Designing a minibinder against a Chitinophagaceae Nudix hydrolase domain-containing protein

The target, possibly one domain of the full protein: MINQDGRILIRAGGGLVVNEKGEVLFMFRRGKWDLPKGKLDPGETLEACALREVTEETGVQKPELIKFLLITEHEYEERGLAIRKKTYWYLMKTNSHQPLVPQFEEDITELKWIGPDDYKIVQQNTYPGIIEVLKAGGIFY

The 91-residue starting binder: LKNVEEIDFSKYTGDEIAEVLKKATVDQRLIALKLIMKQASPKQKKEVNKYQEELGPLIGQVFSDAAASDDDAPKKNGGFEFTFEVDEDNQ

Modelled complex:
């Protein structure tokens, strides 16, 4: 018997953004380290969504999209509606010589280029899905 | 749009479901979504999903007035793309 009580699917795009020094762009949001991501706009491709969200949340301009990495998922309930959110992650490259502008309206209070020597602090205070993204990108793992 | 809470969406085409969602107020749309999730078959949901570009902003309004989950900050205006999840095995 196939379950007909499915969820509402919401898709999002996010970026694993790496600079020329091999550092990853992290943002500090609501007490945890995270990667830039956001919900897909109607009619938008997932690649365009990921690029747009990186720029909106971090100020990074025109990052180079390299490849798709993986989908992370989580389920939650909002207003009594059962939701599954799928985030499509893309490897992106940019340079370190540019201003970073945290999107304050999204509760982003800090942006930081994180290299291998600093990663332990991030690893101790991030989401399991972010660790999956880093592994898929071969970053710090 | 009257008595949205009494609609039996299992008797509607995907086109008719989409029209209900377009004509509904934000509060009615929340009620309709709950009923559609419980009543519509995978085939009906797949048909409604064809309207996702048109329906996305309207459905997004249902969530924009509530406190967001910890996962994402609220997206003001414009909504977001959404679909009803269907089982891949049903083709």
């Amino acid at each position: 018997m196939i379950n007909q009580d499915g969820r509402i699917l919401i898709r999002a795009g996010g970026g694993l953004v790496v600079n020329e020094k091999g550092e990853v762009l992290f943002m500090f949001r609501r007490g945890k380290w995270d990667l830039p991501k956001g919900k897909l706009d109607p009619g938008e491709t997932l690649e365009a969504c990921a690029l747009r969200e990186v720029t909106e949340e971090t100020g990074v301009q025109k990052p180079e999209l390299i490849k798709f990495l993986l989908i992370t998922e989580h389920e939650y309930e909002e207003r009594g509606l059962a939701i599954r959110k799928k985030t499509y992650w893309y490897l992106m490259k940019t340079n370190s010589h540019q201003p970073l502008v945290p999107q304050f309206e999204e509760d982003i209070t800090e942006l930081k280029w994180i290299g291998p020597d600093d990663y332990k602090i991030v690893q101790q205070n991030t989401y399991p899905g972010i660790i999956e993204v880093l592994k898929a990108g071969g970053i710090f793992y | 749009l009257k008595n949205v809470e009494e609609i039996d969406f299992s008797k509607y085409t995907g086109d008719e479901i989409a029209e209900v969602l377009k004509k509904a107020t934000v509060d009615q749309r929340l009620i309709a979504l709950k009923l559609i999730m419980k009543q519509a078959s995978p085939k009906q949901k797949k048909e409604v999903n064809k309207y996702q570009e048109e329906l996305g902003p309207l459905i997004g309004q249902v969530f924009s007035d509530a406190a967001a989950s910890d996962d994402d900050a609220p997206k003001k205006n414009g909504g977001f793309e959404f679909t009803f999840e269907v089982d891949e095995d049903n083709q």

Two binder helices lie against the target's Ile8, Arg79 and Leu81. A long binder loop passes the target's Arg29, Arg30, Lys39 and Lys85, then forms backbone hydrogen bonds with its Leu40, Leu9 and Arg7. All structures and outcomes here are computed, not measured in an assay. Each mutant carries substitutions in the binder and is compared with the baseline, the best design so far.

Leu30 to Trp with Lys34 to Gln is predicted to lower affinity sharply. Both original helix residues rest on the target's Leu81, and Lys34 hydrogen-bonds to its Arg79 backbone. The mutant cannot be placed reliably, so crowding by tryptophan is only a guess.

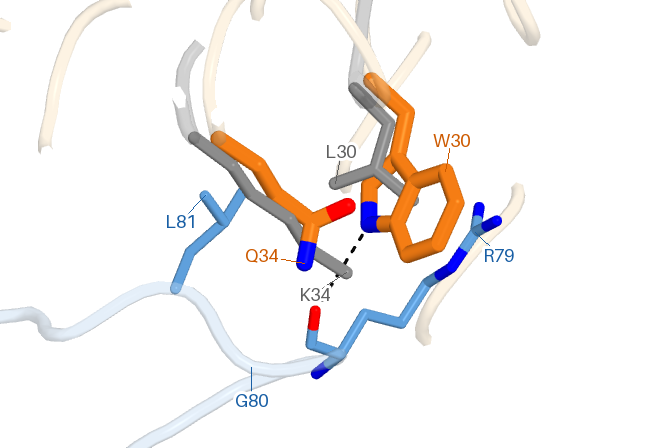
Leu30 to Trp and Lys34 to Gln by the target's Arg79, Gly80 and Leu81, with old side chains gray, new ones orange and target residues blue. In every panel, a dashed line is a polar contact in that particular model; a bond that most other predictions lack is treated as absent in the text.

Adding Val62 to Phe, Ala66 to Arg, Asp70 to Arg and Glu85 to Met should weaken predicted binding. The binder shifts, position 70 releases the target's Arg30, and Met85 cannot keep the salt bridge to its Arg84. Making the loop more positive probably suits this basic surface poorly.

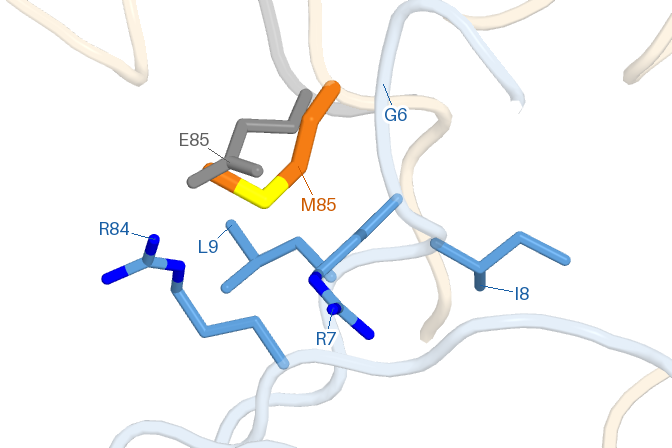
Glu85 to Met beside the target's Arg7, Leu9 and Arg84.

With Leu30 to Tyr, Ala68 to Leu and Phe80 to Met, the baseline is expected to remain the better binder. Tyr30 takes over from Lys34 in bonding to the target's Arg79 backbone, Leu68 meets its Glu78, and Met80 still touches its Ile10 and Lys39. These contacts do not explain the decline.

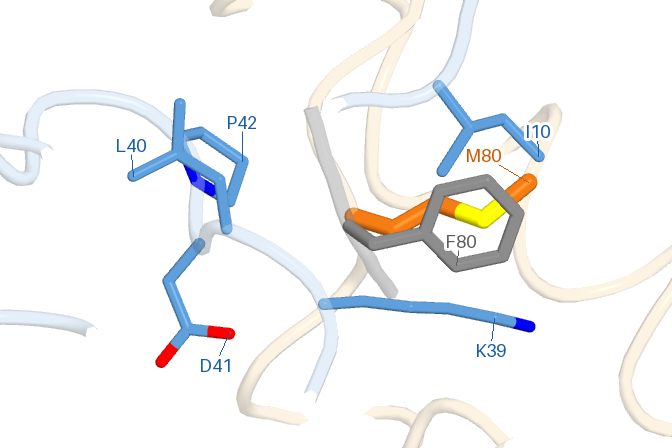
Phe80 to Met near the target's Ile10 and Lys39.

Phe84 to Val with Asp87 to Thr lowers predicted affinity. The smaller valine loses the target's Ile8, while position 87 has no lasting contact either way. The binder also shifts, and its Lys75 loses a salt bridge to the target's Asp41.

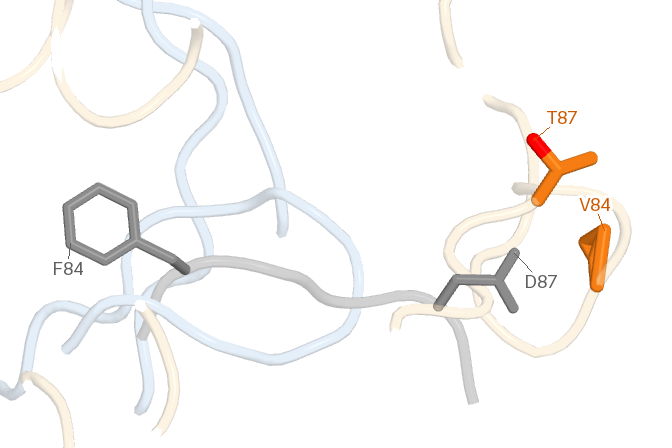
Phe84 to Val and Asp87 to Thr, with the old binder superimposed on the new pose.

Adding Lys38 to Arg and Asp70 to Asn is expected to tighten binding. Arg38, on the second helix, now grazes the target's Asp5, while Asn70 loses a backbone hydrogen bond to its Arg30. The binder's Asp72 gains a salt bridge to the target's Arg29, which may help. This mutant becomes the baseline.

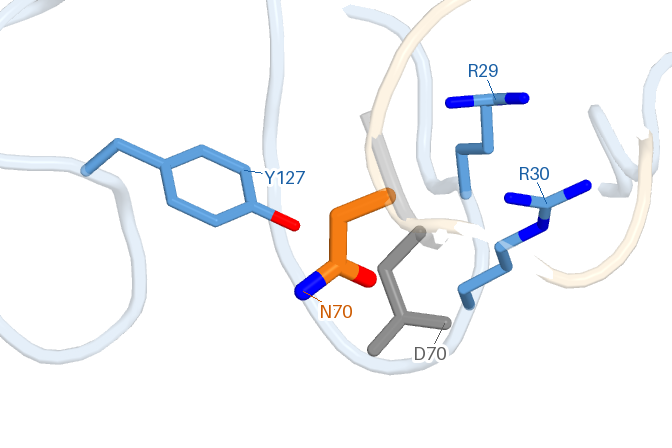
Asp70 to Asn near the target's Arg29 and Arg30.

With Phe80 to Tyr and Glu81 to Asp, the mutant is predicted to roughly match the baseline. Tyr80 keeps the target's Lys39 but loses its Ile10. Asp81, though shorter, retains the salt bridge to the target's Arg11 and the backbone bond to its Leu40. The baseline stays.

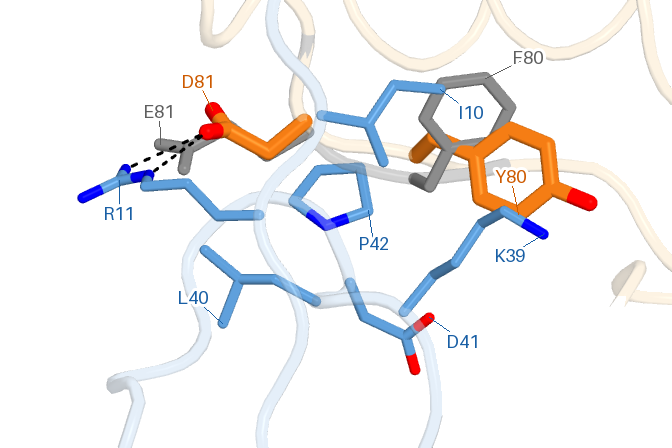
Phe80 to Tyr and Glu81 to Asp near the target's Ile10, Arg11, Lys39 and Leu40.

Pro74 to Gly, Glu81 to Asp and Thr83 to Gln leave predicted affinity about level, and are not kept. Position 74 remains marginal, and Asp81 again preserves glutamate's contacts. Gln83 still bonds to the target's Leu9, as main-chain pairing can survive a side-chain change.

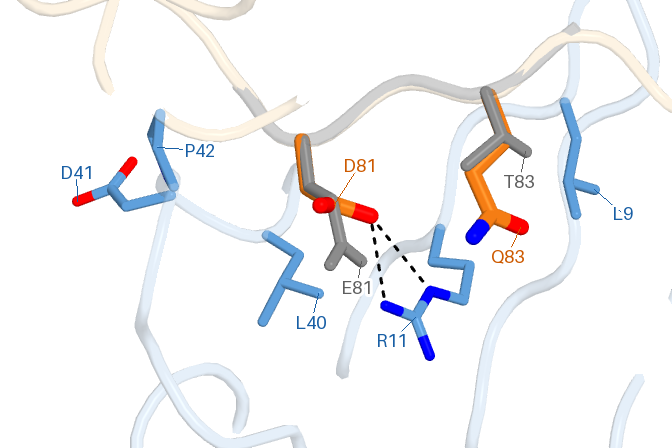
Glu81 to Asp and Thr83 to Gln by the target's Leu9, Arg11 and Leu40.

Adding Ala18 to Phe, Phe80 to Tyr and Glu81 to Asp should tighten predicted binding. The last two were neutral together, which points to Phe18, although this first-helix position has no stable target contact. It may act indirectly through helix packing, since the binder's Met37 and Ile59 now reach the target's Gly6 and Ile8, respectively. All three enter the baseline.

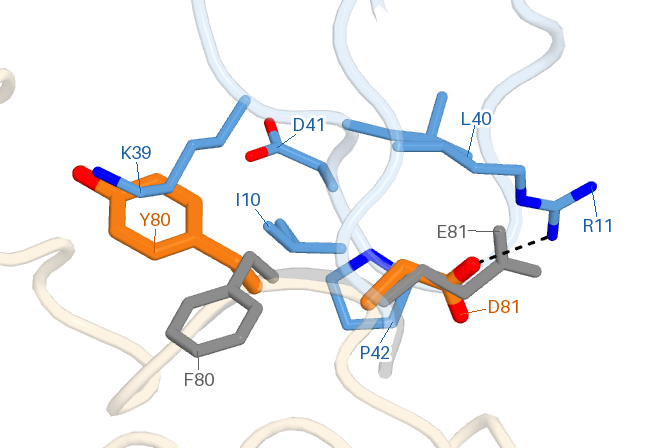
Phe80 to Tyr and Glu81 to Asp beside the target's Arg11, Lys39 and Leu40.

Given Asp72 to Gln, Tyr80 to Phe, Asp81 to Tyr and Thr83 to Ser, the baseline is predicted to bind better than the mutant. Positions 80 and 83 keep their contacts, but removing the two acids breaks salt bridges to the target's Lys39 and Arg11, a plausible cause.

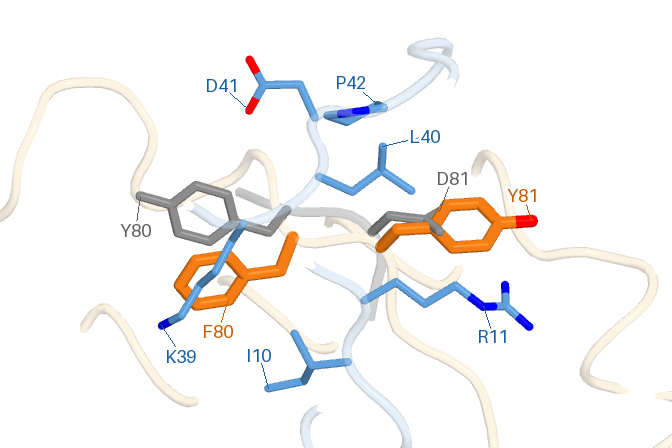
Tyr80 to Phe and Asp81 to Tyr near the target's Arg11, Lys39 and Leu40.

Leu30 to Pro, Gln52 to Tyr and Thr83 to Ser reduce predicted affinity. Pro30 gives up most of leucine's contact with the target's Arg79 and Leu81, Tyr52 reaches its Gly43, and Ser83 keeps the backbone bond. No single cause can be separated out.

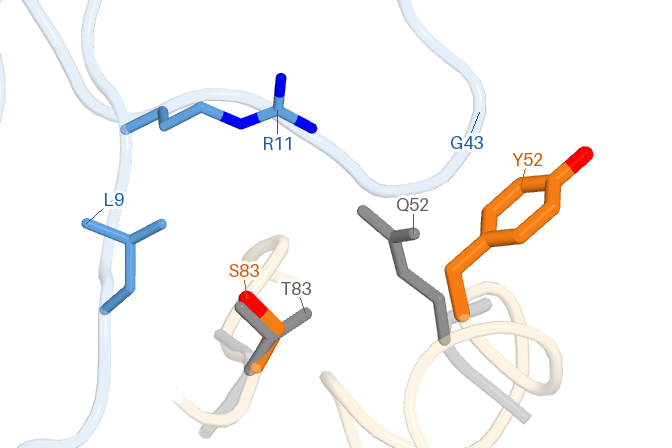
Gln52 to Tyr and Thr83 to Ser with the target's Leu9, Arg11 and Gly43.

Adding Leu33 to Met, Gln52 to Ser, Tyr80 to Phe and Phe82 to Arg is expected to weaken binding greatly. The binder docks differently: position 33 moves from the target's Leu81 to its Ile8, Ser52 meets its Met1, and positions 80 and 82 detach. Arginine is probably a poor replacement for a ring lying on the target's Ile8 and Ile10.

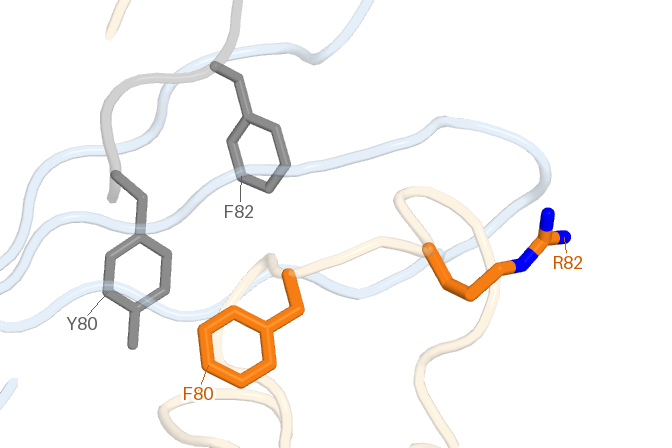
Tyr80 to Phe and Phe82 to Arg, with the old binder superimposed on the new pose.

With Glu53 to Met, Tyr80 to Leu, Thr83 to His and Glu85 to Gln, the baseline is predicted to stay far ahead. The first three retain their target partners, but neutral Gln85 loses the salt bridge to the target's Arg84. That may contribute, along with the binder's Ile59 and Phe82 losing hydrophobic contacts.

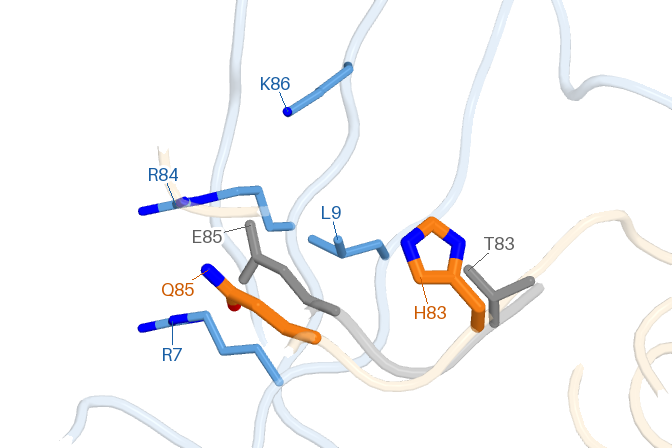
Thr83 to His and Glu85 to Gln by the target's Arg7, Leu9 and Arg84.

Leu30 to Phe, Met37 to Ile and Ser69 to Thr lower predicted affinity. Phe30 keeps leucine's partners and Thr69 gains a backbone bond to the target's Arg30. However, the shorter, branched Ile37 loses the target's Arg7, and the binder's Lys34 loses its Arg79 and Gly80 contacts, suggesting a poorer helix fit.

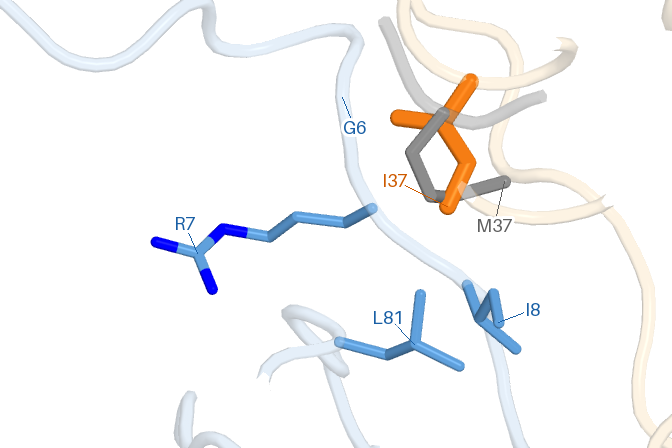
Met37 to Ile near the target's Gly6, Arg7 and Ile8.

Adding Leu33 to Pro, Asp71 to Asn and Asp72 to Phe should make predicted binding much weaker. Salt bridges to the target's Arg30 and Lys39 vanish as both loop residues move toward its Tyr76 and Glu78. Pro33 only brushes the target's Leu81 and may distort the helix.

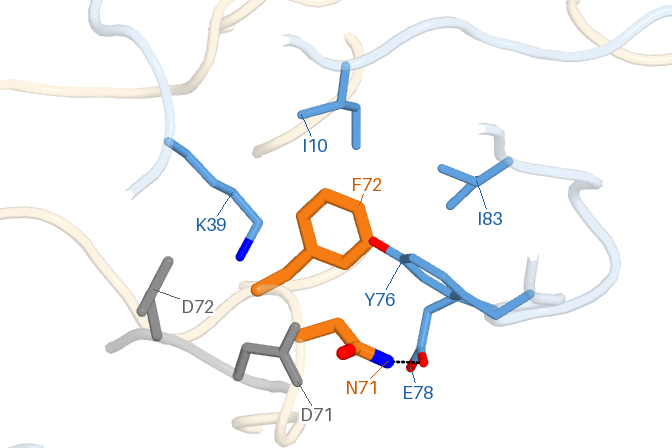
Asp71 to Asn and Asp72 to Phe near the target's Lys39, Tyr76 and Glu78, with the old binder superimposed on the new pose.

With Leu30 to Pro, Tyr51 to His, Gln52 to Tyr and Pro74 to His, the baseline is predicted to be outperformed. Tyr52, on the third helix, covers the target's Pro42 and Gly43, and the binder's Asp72 gains a salt bridge to the target's Lys85. Pro30 again makes little contact. Pro30 and Tyr52 fared worse alongside Ser83, so omitting that substitution or adding the histidines matters, though neither histidine holds a target contact. This mutant becomes the baseline.

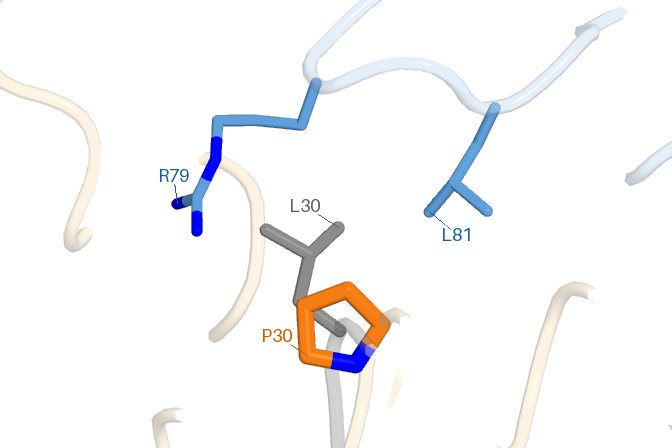
Leu30 to Pro beside the target's Arg79 and Leu81.

Tyr52 to Ile, Asp81 to Ser and Glu85 to Leu cut predicted affinity steeply. They remove the ring on the target's Pro42 and the acids paired with its Arg11 and Arg84. No dependable pose emerges, so the new contacts are unknown.

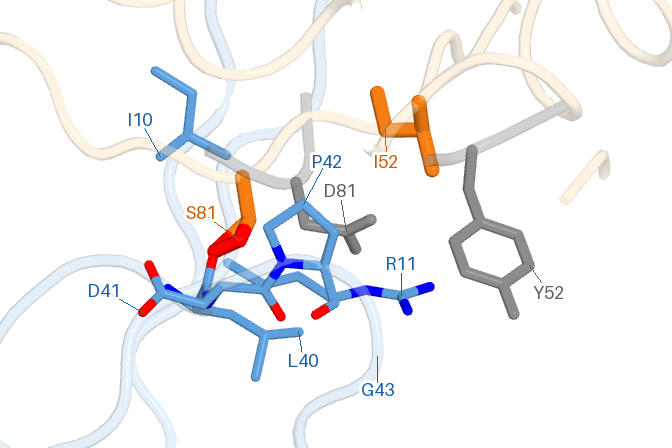
Tyr52 to Ile and Asp81 to Ser with the target's Arg11, Leu40, Pro42 and Gly43.

Adding Phe63 to Glu and Asp89 to Phe is expected to weaken binding. Glu63 gains a salt bridge to the target's Lys39 but abandons its Leu81 and Ile83, while Phe89 loses its Leu9. The binder's Asp72 also loses two salt bridges, so the new charge pair apparently fails to compensate.

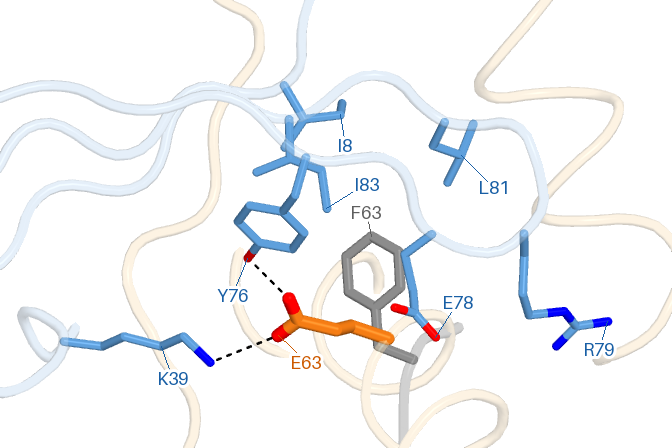
Phe63 to Glu near the target's Lys39, Tyr76, Leu81 and Ile83.

The best design is the baseline carrying Phe18, Pro30, Arg38, His51, Tyr52, Asn70, His74, Tyr80 and Asp81. It has a confidently modelled interface and is predicted to bind far better than the start.

Its sequence: LKNVEEIDFSKYTGDEIFEVLKKATVDQRPIALKLIMRQASPKQKKEVNKHYEELGPLIGQVFSDAAASNDDAHKKNGGYDFTFEVDEDNQ

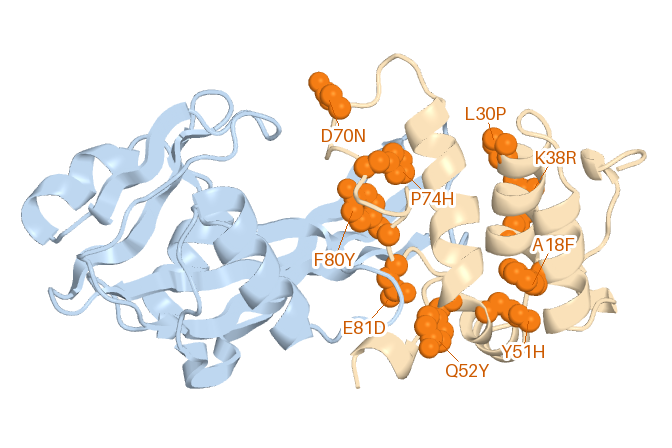
The final complex, with the target pale blue, the binder pale orange and side chains changed from the start as orange spheres.

Although most substitutions were tested only in groups, the predictions favor hydrophobic binder side chains over the target's Ile8, Ile10, Leu81 and Ile83, supplied by Leu33, Met37, Ile59, Phe63 and Phe82. They also favor an acidic binder loop: Asp71 and Asp72 facing the target's Lys39 and nearby bases, Asp or Glu at 81 for its Arg11, and Glu85 for its Arg84. Binder positions 81, 83 and 85 should keep their backbone pairing, and Tyr52 can cover the target's Pro42 and Gly43. The predictions argue against neutralizing those acids, putting charges at binder positions 63 or 82, or placing proline at 33.